Designing a minibinder against a bacterial ASCH domain-containing protein

Target sequence: MPAGAPRPQTFQSWAFGHDADVASRLAALVRKGVKTATSGLLWSYEAEQEDTPEVGGYSVITDWEGRPLCIIQTLEVIVRPFHEVGADIAWEEGEGDRSLEYWREVHWEFFAEECAQLGRAPQDDMPVVSERFRLVFDQSPDI

Starting binder sequence: RRRRRRRRRITAEEVLEMIKMMMMEYFERNNSTASMLAYFRNFSRFLREIGRDRLRIKAISFFLYLLEQR

Predicted structure:
């Protein structure tokens, strides 16, 4: 059966967050169907010469030790100033009470750490890369 | 001292190796034929979706090997 979408062009492997606890917790949210989006700082992608996610691409999500946990497919990539990231993305990221207020608090802190590593100050207009995705394979299937 | 991990570009062959790791771990935890077949159906659907026939054949062969070892 042909797929309804073009063949994937890229495969990536990565873990969420900045440490082992966050990586495992956020991957669990993806596997539960709660988390369907993630956000990163464009300046960090640029500084590392790291490819941003590509629509249609696949990612193997790992824990902090590199053990694969699930596979996602990128559906949409949106770049916006931090202050323009909306409640829809906050809900889809699935953290805490899923409110925009919670999202802003957590992600300001998260991106401020990256900014410090880059010798920059966090700013309301710092560019945020939001990625929407679907779970395409889980280690513990419900079927 | 927290540090974001860079996304690593990987090959389709590396994806297969990661899938084998997940498969082995699942089979260590699950001993029923029904559970293994359900896992395989989900896994086979994914491999068909990405359109990599050679990887699908290799993955099926690996799955059958794991069943045989039980």
């Amino acid at each position: 059966m042909p797929a309804g979408a073009p063949r994937p062009q890229t495969f990536q492997s990565w873990a969420f967050g900045h440490d082992a606890d966050v990586a495992s917790r956020l991957a669990a949210l993806v596997r539960k169907g709660v988390k369907t989006a993630t956000s990163g700082l464009l300046w960090s992608y640029e500084a590392e010469q790291e490819d941003t996610p590509e629509v249609g691409g696949y990612s193997v999500i790992t824990d902090w030790e590199g053990r694969p946990l699930c596979i996602i497919q990128t559906l949409e990539v949106i770049v916006r100033p931090f202050h323009e990231v909306g409640a829809d993305i906050a809900w889809e990221e699935g953290e805490g009470d899923r409110s925009l207020e919670y999202w802003r608090e957590v992600h300001w802190e998260f991106f401020a750490e990256e900014c410090a590593q880059l010798g920059r100050a966090p700013q309301d207009d710092m560019p945020v890369v939001s990625e929407r995705f679907r779970l395409v394979f889980d280690q513990s299937p419900d079927i | 001292r927290r540090r974001r991990r860079r996304r690593r570009r990987i090959t389709a062959e590396e994806v297969l190796e990661m899938i084998k790791m997940m498969m082995m771990e699942y089979f260590e935890r699950n001993n029923s034929t029904a559970s293994m077949l359900a896992y395989f159906r989900n896994f086979s659907r994914f491999l068909r979706e990405i359109g990599r026939d050679r990887l699908r054949i290799k993955a099926i062969s690996f799955f059958l090997y794991l069943l045989e070892q039980r």

All structures and outcomes described here were predicted by computation, and none was measured in an experiment.

Round 1 tried R2Q/R29Q, which ranked about level with the starting design. The binder's Arg2 had formed salt bridges with the target's Asp19 and Glu113, and its Arg29 a hydrogen bond with the target's Ser140. The neutral glutamines gave these up, which suggested that neither arginine was essential. The starting design remained the best so far.

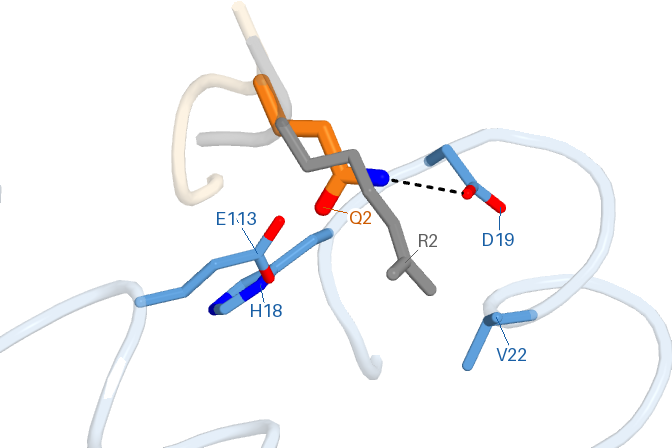
R2Q near the target's His18, Asp19 and Glu113, with the old side chain gray, the new one orange and target residues blue. Dashes in these pictures mark polar contacts in a single prediction; the text goes by what most predictions agree on, which may be fewer bonds.

In round 2, R2Y/R6V left the ranking essentially unchanged and was not kept. Both substitutions lay in the binder's arginine-rich N-terminal loop. Tyr2 still rested against the target's His18, and Val6 against its Glu48 and Glu50, but neither could form salt bridges. These charge pairs probably contributed little, as is common where water competes for them.

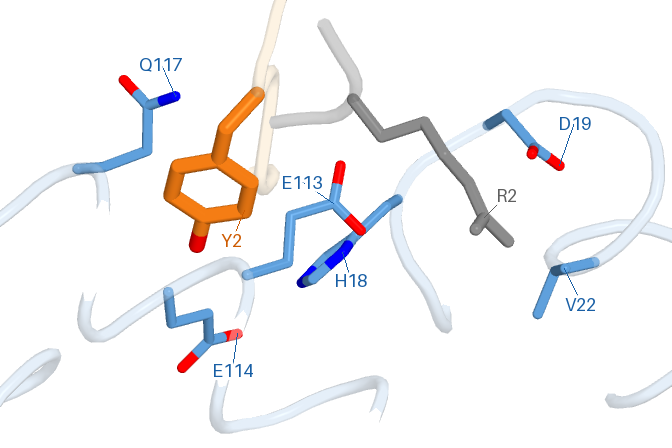
R2Y with the target's His18, Asp19, Glu113 and Gln117.

Round 3 introduced M22H/F46I, and the design ranked far lower. Met22, in the binder's first helix, had lain across the target's Pro68, Leu69, Ile71, Phe137 and Gln139. Histidine hydrogen-bonded to Gln139 but lost Leu69, Ile71 and Phe137. In the binder's second helix, Ile46 no longer reached the target's Tyr58 as phenylalanine had. Poorer coverage of this hydrophobic surface was a likely cause, though the substitutions could not be judged separately. Both were discarded.

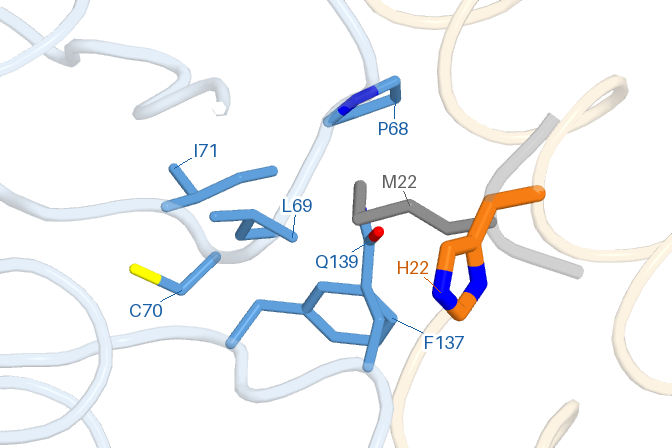
M22H among the target's Pro68, Leu69, Ile71, Phe137 and Gln139.

R4Y, in round 4, ranked much the same as the best design so far. The binder's Arg4 had paired with the target's Glu50, whereas tyrosine lay against its Trp64 and Glu65. The loop seemed able to trade one set of contacts for another at little cost, and arginine stayed.

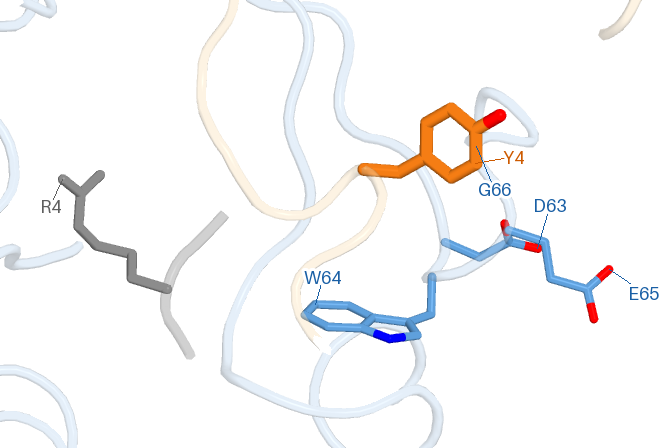
R4Y near the target's Trp64 and Glu65, with the old binder superimposed on the new pose.

Round 5 combined Y26W/E49H, which ranked lower and was dropped. The binder's Tyr26 had leaned on the target's Pro141, while the bulkier tryptophan met Gln139 instead and hydrogen-bonded to its backbone. The binder's Glu49 had formed a salt bridge with the target's Arg134, which histidine could not replace. Either change might have been responsible.

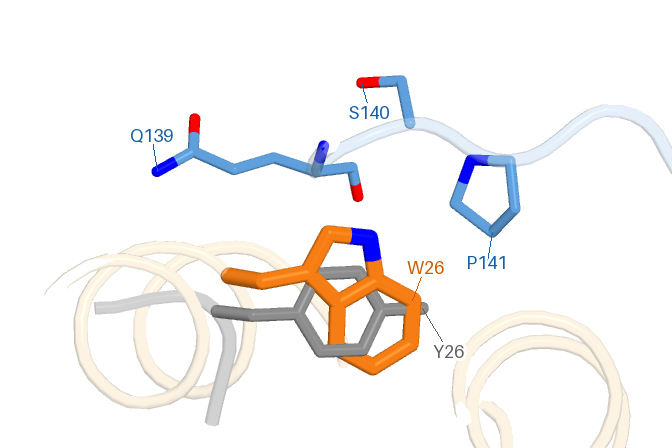
Y26W beside the target's Gln139, Ser140 and Pro141.

With R3T/E25K in round 6, the ranking hardly moved. Binder position 3 only grazed the target with either side chain. In the first helix, lysine lost the hydrogen bond that Glu25 had made to the target's Gln139, so even a charge reversal appeared tolerable there. Neither substitution was retained.

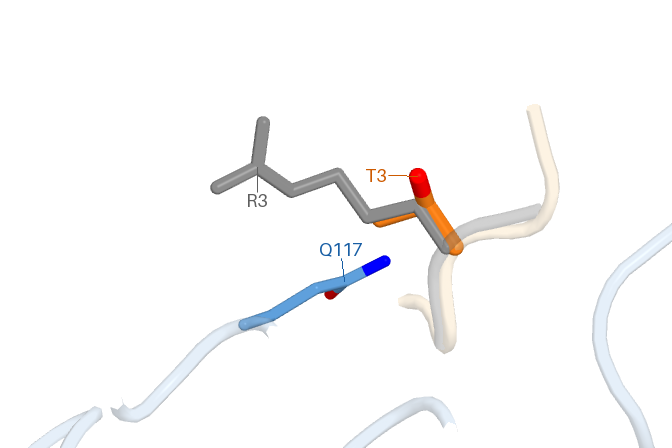
R3T near the target's Gln117.

Round 7 tested R45K, which ranked about the same and was set aside. This position in the binder's second helix made no lasting contact with the target before or after, and lysine preserved a long, positively charged side chain.

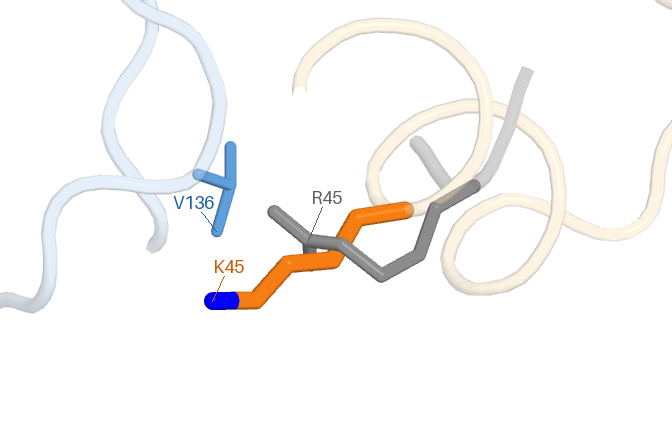
R45K near the target's Val136.

Round 8 brought R6H/G51E, and the design ranked neither higher nor lower. The binder's His6 stayed against the target's Glu50 but lost the salt bridge to Glu48. Its Glu51, just past the second helix, reached the target's Gln9 through packing and a backbone hydrogen bond, and neighboring binder residues also bonded to Gln9. These additions brought no net gain, so the starting design stood.

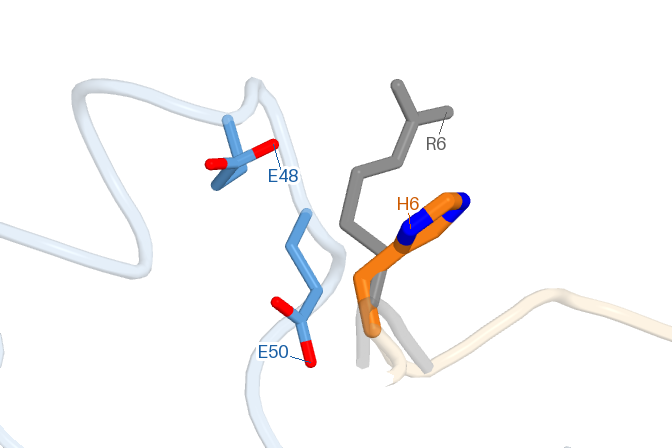
R6H with the target's Glu48 and Glu50.

In round 9, R45S ranked higher and became the best design so far. Like arginine and lysine, serine at this binder position had no persistent contact with the target, so contacts did not explain the gain. Since lysine had made no difference, shortening the side chain or removing its positive charge may have helped indirectly.

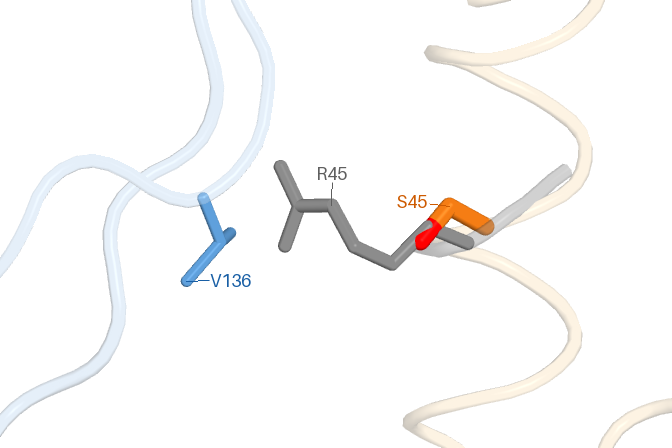
R45S near the target's Val136.

Round 10 added M22L/F46V to that design, which then ranked far lower, and the pair was rejected. The binder's Leu22 kept the target's Pro68, Leu69 and Phe137 but lost Gln139. Its Val46 kept the target's Val136 and Phe137 but fell short of Tyr58 and Ile71. Both new side chains were hydrophobic, so reach and shape probably mattered too. As in round 3, the loss could not be assigned to one position.

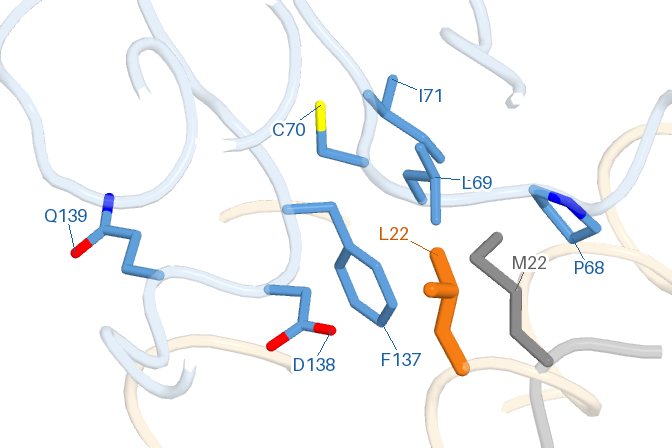
M22L among the target's Pro68, Leu69, Ile71, Phe137 and Gln139.

R4P/F43A ranked higher in round 11, giving a new best design so far that also carried R45S. Proline at binder position 4 gave up arginine's salt bridges to the target's Glu50 and Glu114 and made no stable contact of its own. In the binder's second helix, Ala43 still touched the target's Phe137 despite losing the ring. No added contact accounted for the gain. Proline may have restrained the loop, or alanine may have let the helix settle better, but neither was tested alone.

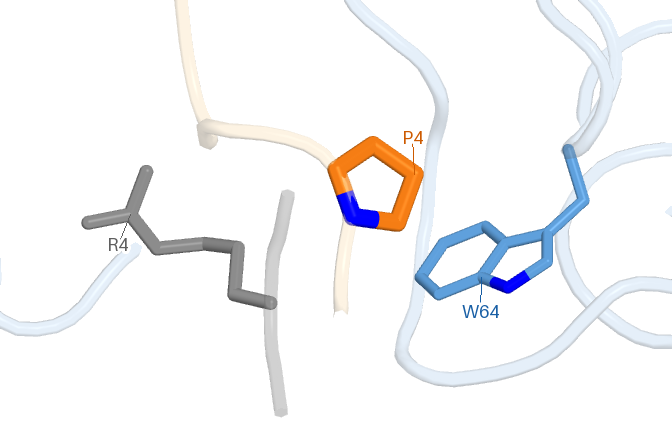
R4P near the target's Trp64, with the old binder superimposed on the new pose.

Round 12 tried Y26F, with no appreciable change in rank. Without its hydroxyl, the binder's ring left the target's Pro141 and only brushed Gln139 and Ser140. The Pro141 contact therefore seemed dispensable, which pointed toward tryptophan's bulk or the loss of the binder's Glu49 as the difficulty in round 5. Tyrosine was kept.

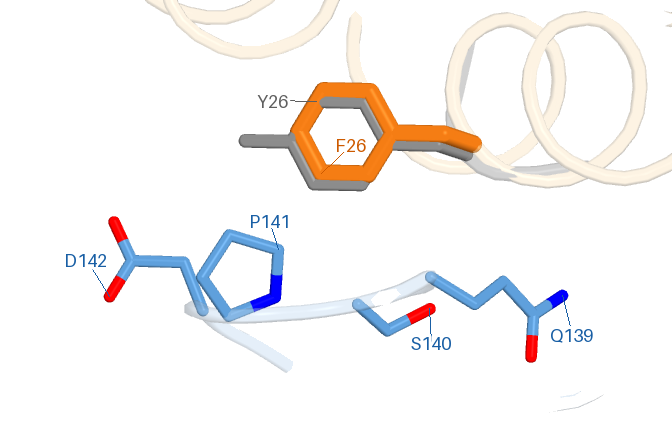
Y26F beside the target's Gln139, Ser140 and Pro141.

In round 13, Y39H/I50Q ranked far lower and was discarded. The binder's His39 kept the target's Phe137 but lost Gln139. The binder's Ile50 had nestled against the target's Phe11 and Tyr58, whereas glutamine left Phe11 and added hydrogen bonds to Gln9 and Tyr58. Both substitutions made the second helix more polar where it met aromatic rings. The new bonds may not have repaid the cost of stripping water from those polar groups.

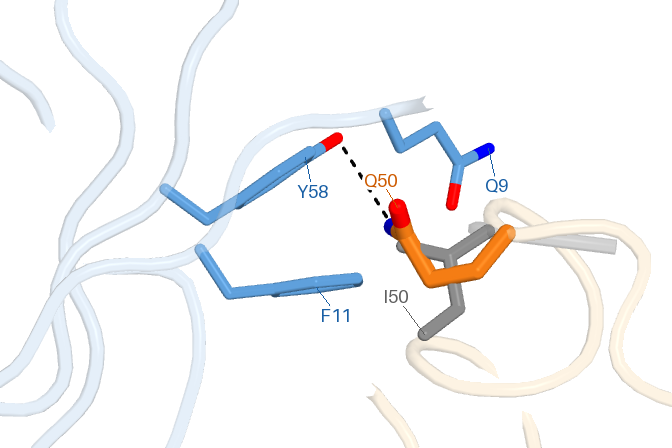
I50Q with the target's Gln9, Phe11 and Tyr58.

A12P/F46L, in round 14, held about the same rank and was not adopted. Pro12, near the start of the binder's first helix, touched the target's Phe11 as alanine had. The binder's Leu46 preserved contact with the target's Tyr58, Ile71 and Val136 and added Phe137. An aromatic ring thus seemed unnecessary here. Leucine reached Tyr58 where isoleucine and valine had not, although those two had been tested only alongside changes to the binder's Met22.

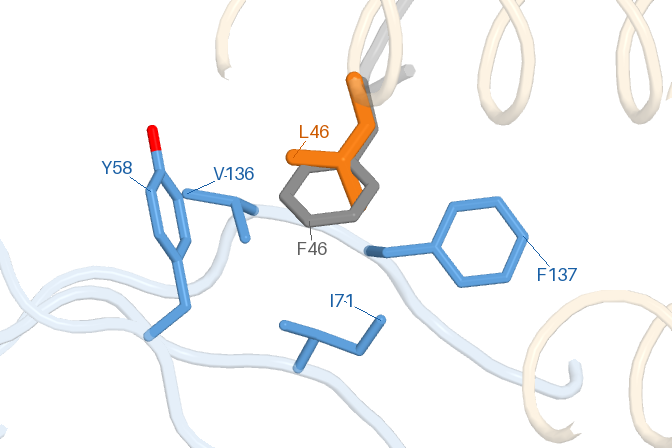
F46L among the target's Tyr58, Ile71, Val136 and Phe137.

Round 15 tested R5H/I50V, which ranked on a par with the best design so far and did not replace it. The binder's Arg5 had no regular partner, while histidine met the target's Trp64 and formed a backbone hydrogen bond with its Ala15. The binder's Val50 lost the target's Phe11 but stayed on Tyr58. Glutamine had also lost Phe11, so polarity at position 50, or the accompanying Y39H, became a likelier explanation for round 13.

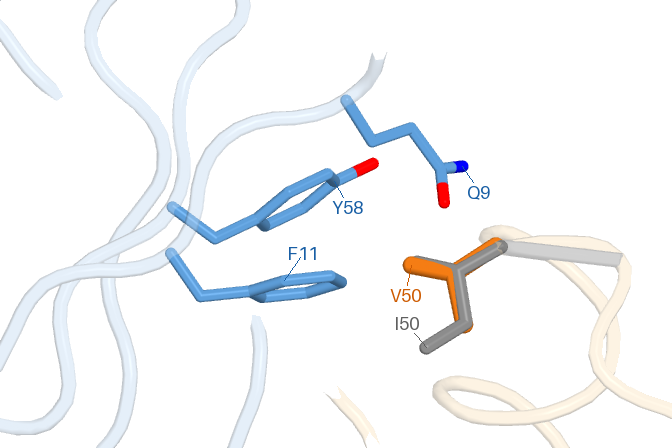
I50V with the target's Gln9, Phe11 and Tyr58.

With L47A in round 16, the design ranked far lower, and leucine stayed. Neither side chain at this position in the binder's second helix made sustained contact with the target, so the interface offered no direct explanation. Leu47 may have supported the binder's own core, holding the neighboring Phe46 and Ile50 in place.

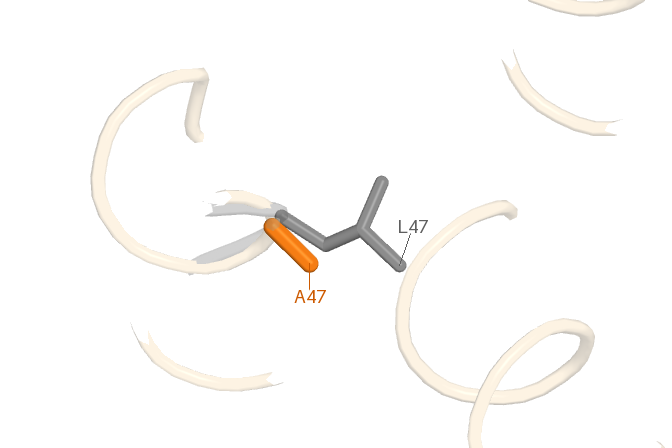
L47A, with no target residue close enough to be drawn.

Round 17 tried D53E, which left the ranking about where it was and was not carried forward. The substitution lengthened a side chain in the binder's third helix without changing its charge, and neither version engaged the target consistently.

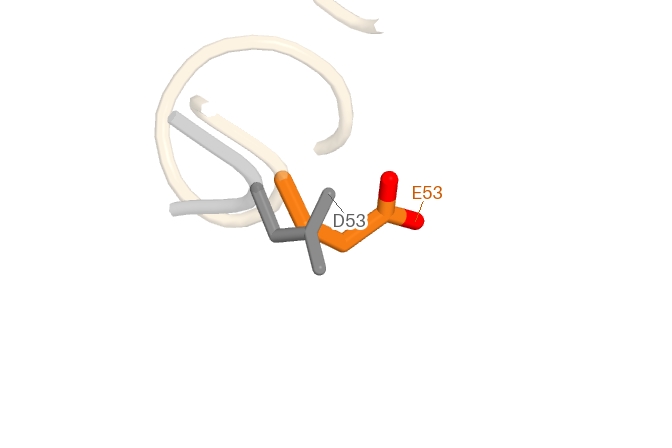
D53E, with no target residue near enough to show.

The best design overall was the one from round 11, carrying R4P/F43A/R45S. It ranked higher than the starting design, and its interface was predicted with confidence.

Final binder sequence: RRRPRRRRRITAEEVLEMIKMMMMEYFERNNSTASMLAYFRNASSFLREIGRDRLRIKAISFFLYLLEQR

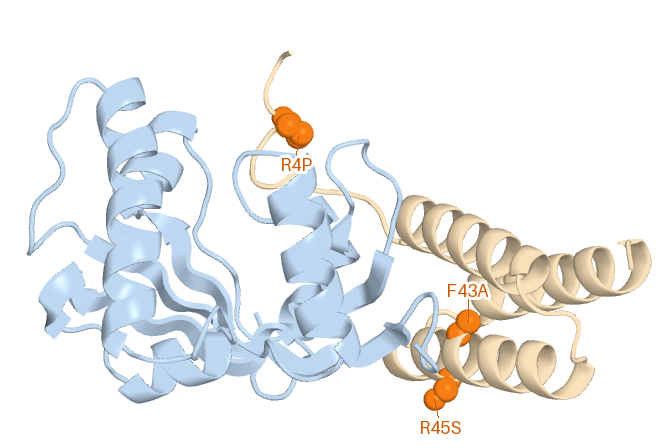
The final complex, with the target pale blue, the binder pale orange and the side chains that differ from the start shown as orange spheres.

The predictions favored a binder that covered the target's hydrophobic surface with well-fitting nonpolar side chains. On the binder's first helix, Val15, Met18, Ile19 and Met22 together spanned the target's Phe11, Val60, Pro68, Leu69, Ile71 and Phe137. On the second, binder Tyr39 lay against the target's Phe137, phenylalanine or leucine suited position 46 against Tyr58, Ile71 and Val136, and isoleucine or valine suited position 50 against Tyr58.

Polar contacts flanked this surface. The binder's Arg7 bonded to the target's Gln12, Tyr45 and Glu131, and the backbone of its Arg8 and Ile10 paired with the target's Ser13 and Phe11, though these binder residues were never varied. An acidic residue at binder position 49 complemented the target's Arg134.

The predictions also favored serine at binder position 45, proline at 4 together with alanine at 43, and keeping Leu47. The arginines at binder positions 2 to 6 appeared replaceable. The changes to avoid were trimming Leu47, replacing Met22 while putting a beta-branched residue at 46, making positions 39 and 50 more polar together and, less severely, combining Y26W/E49H.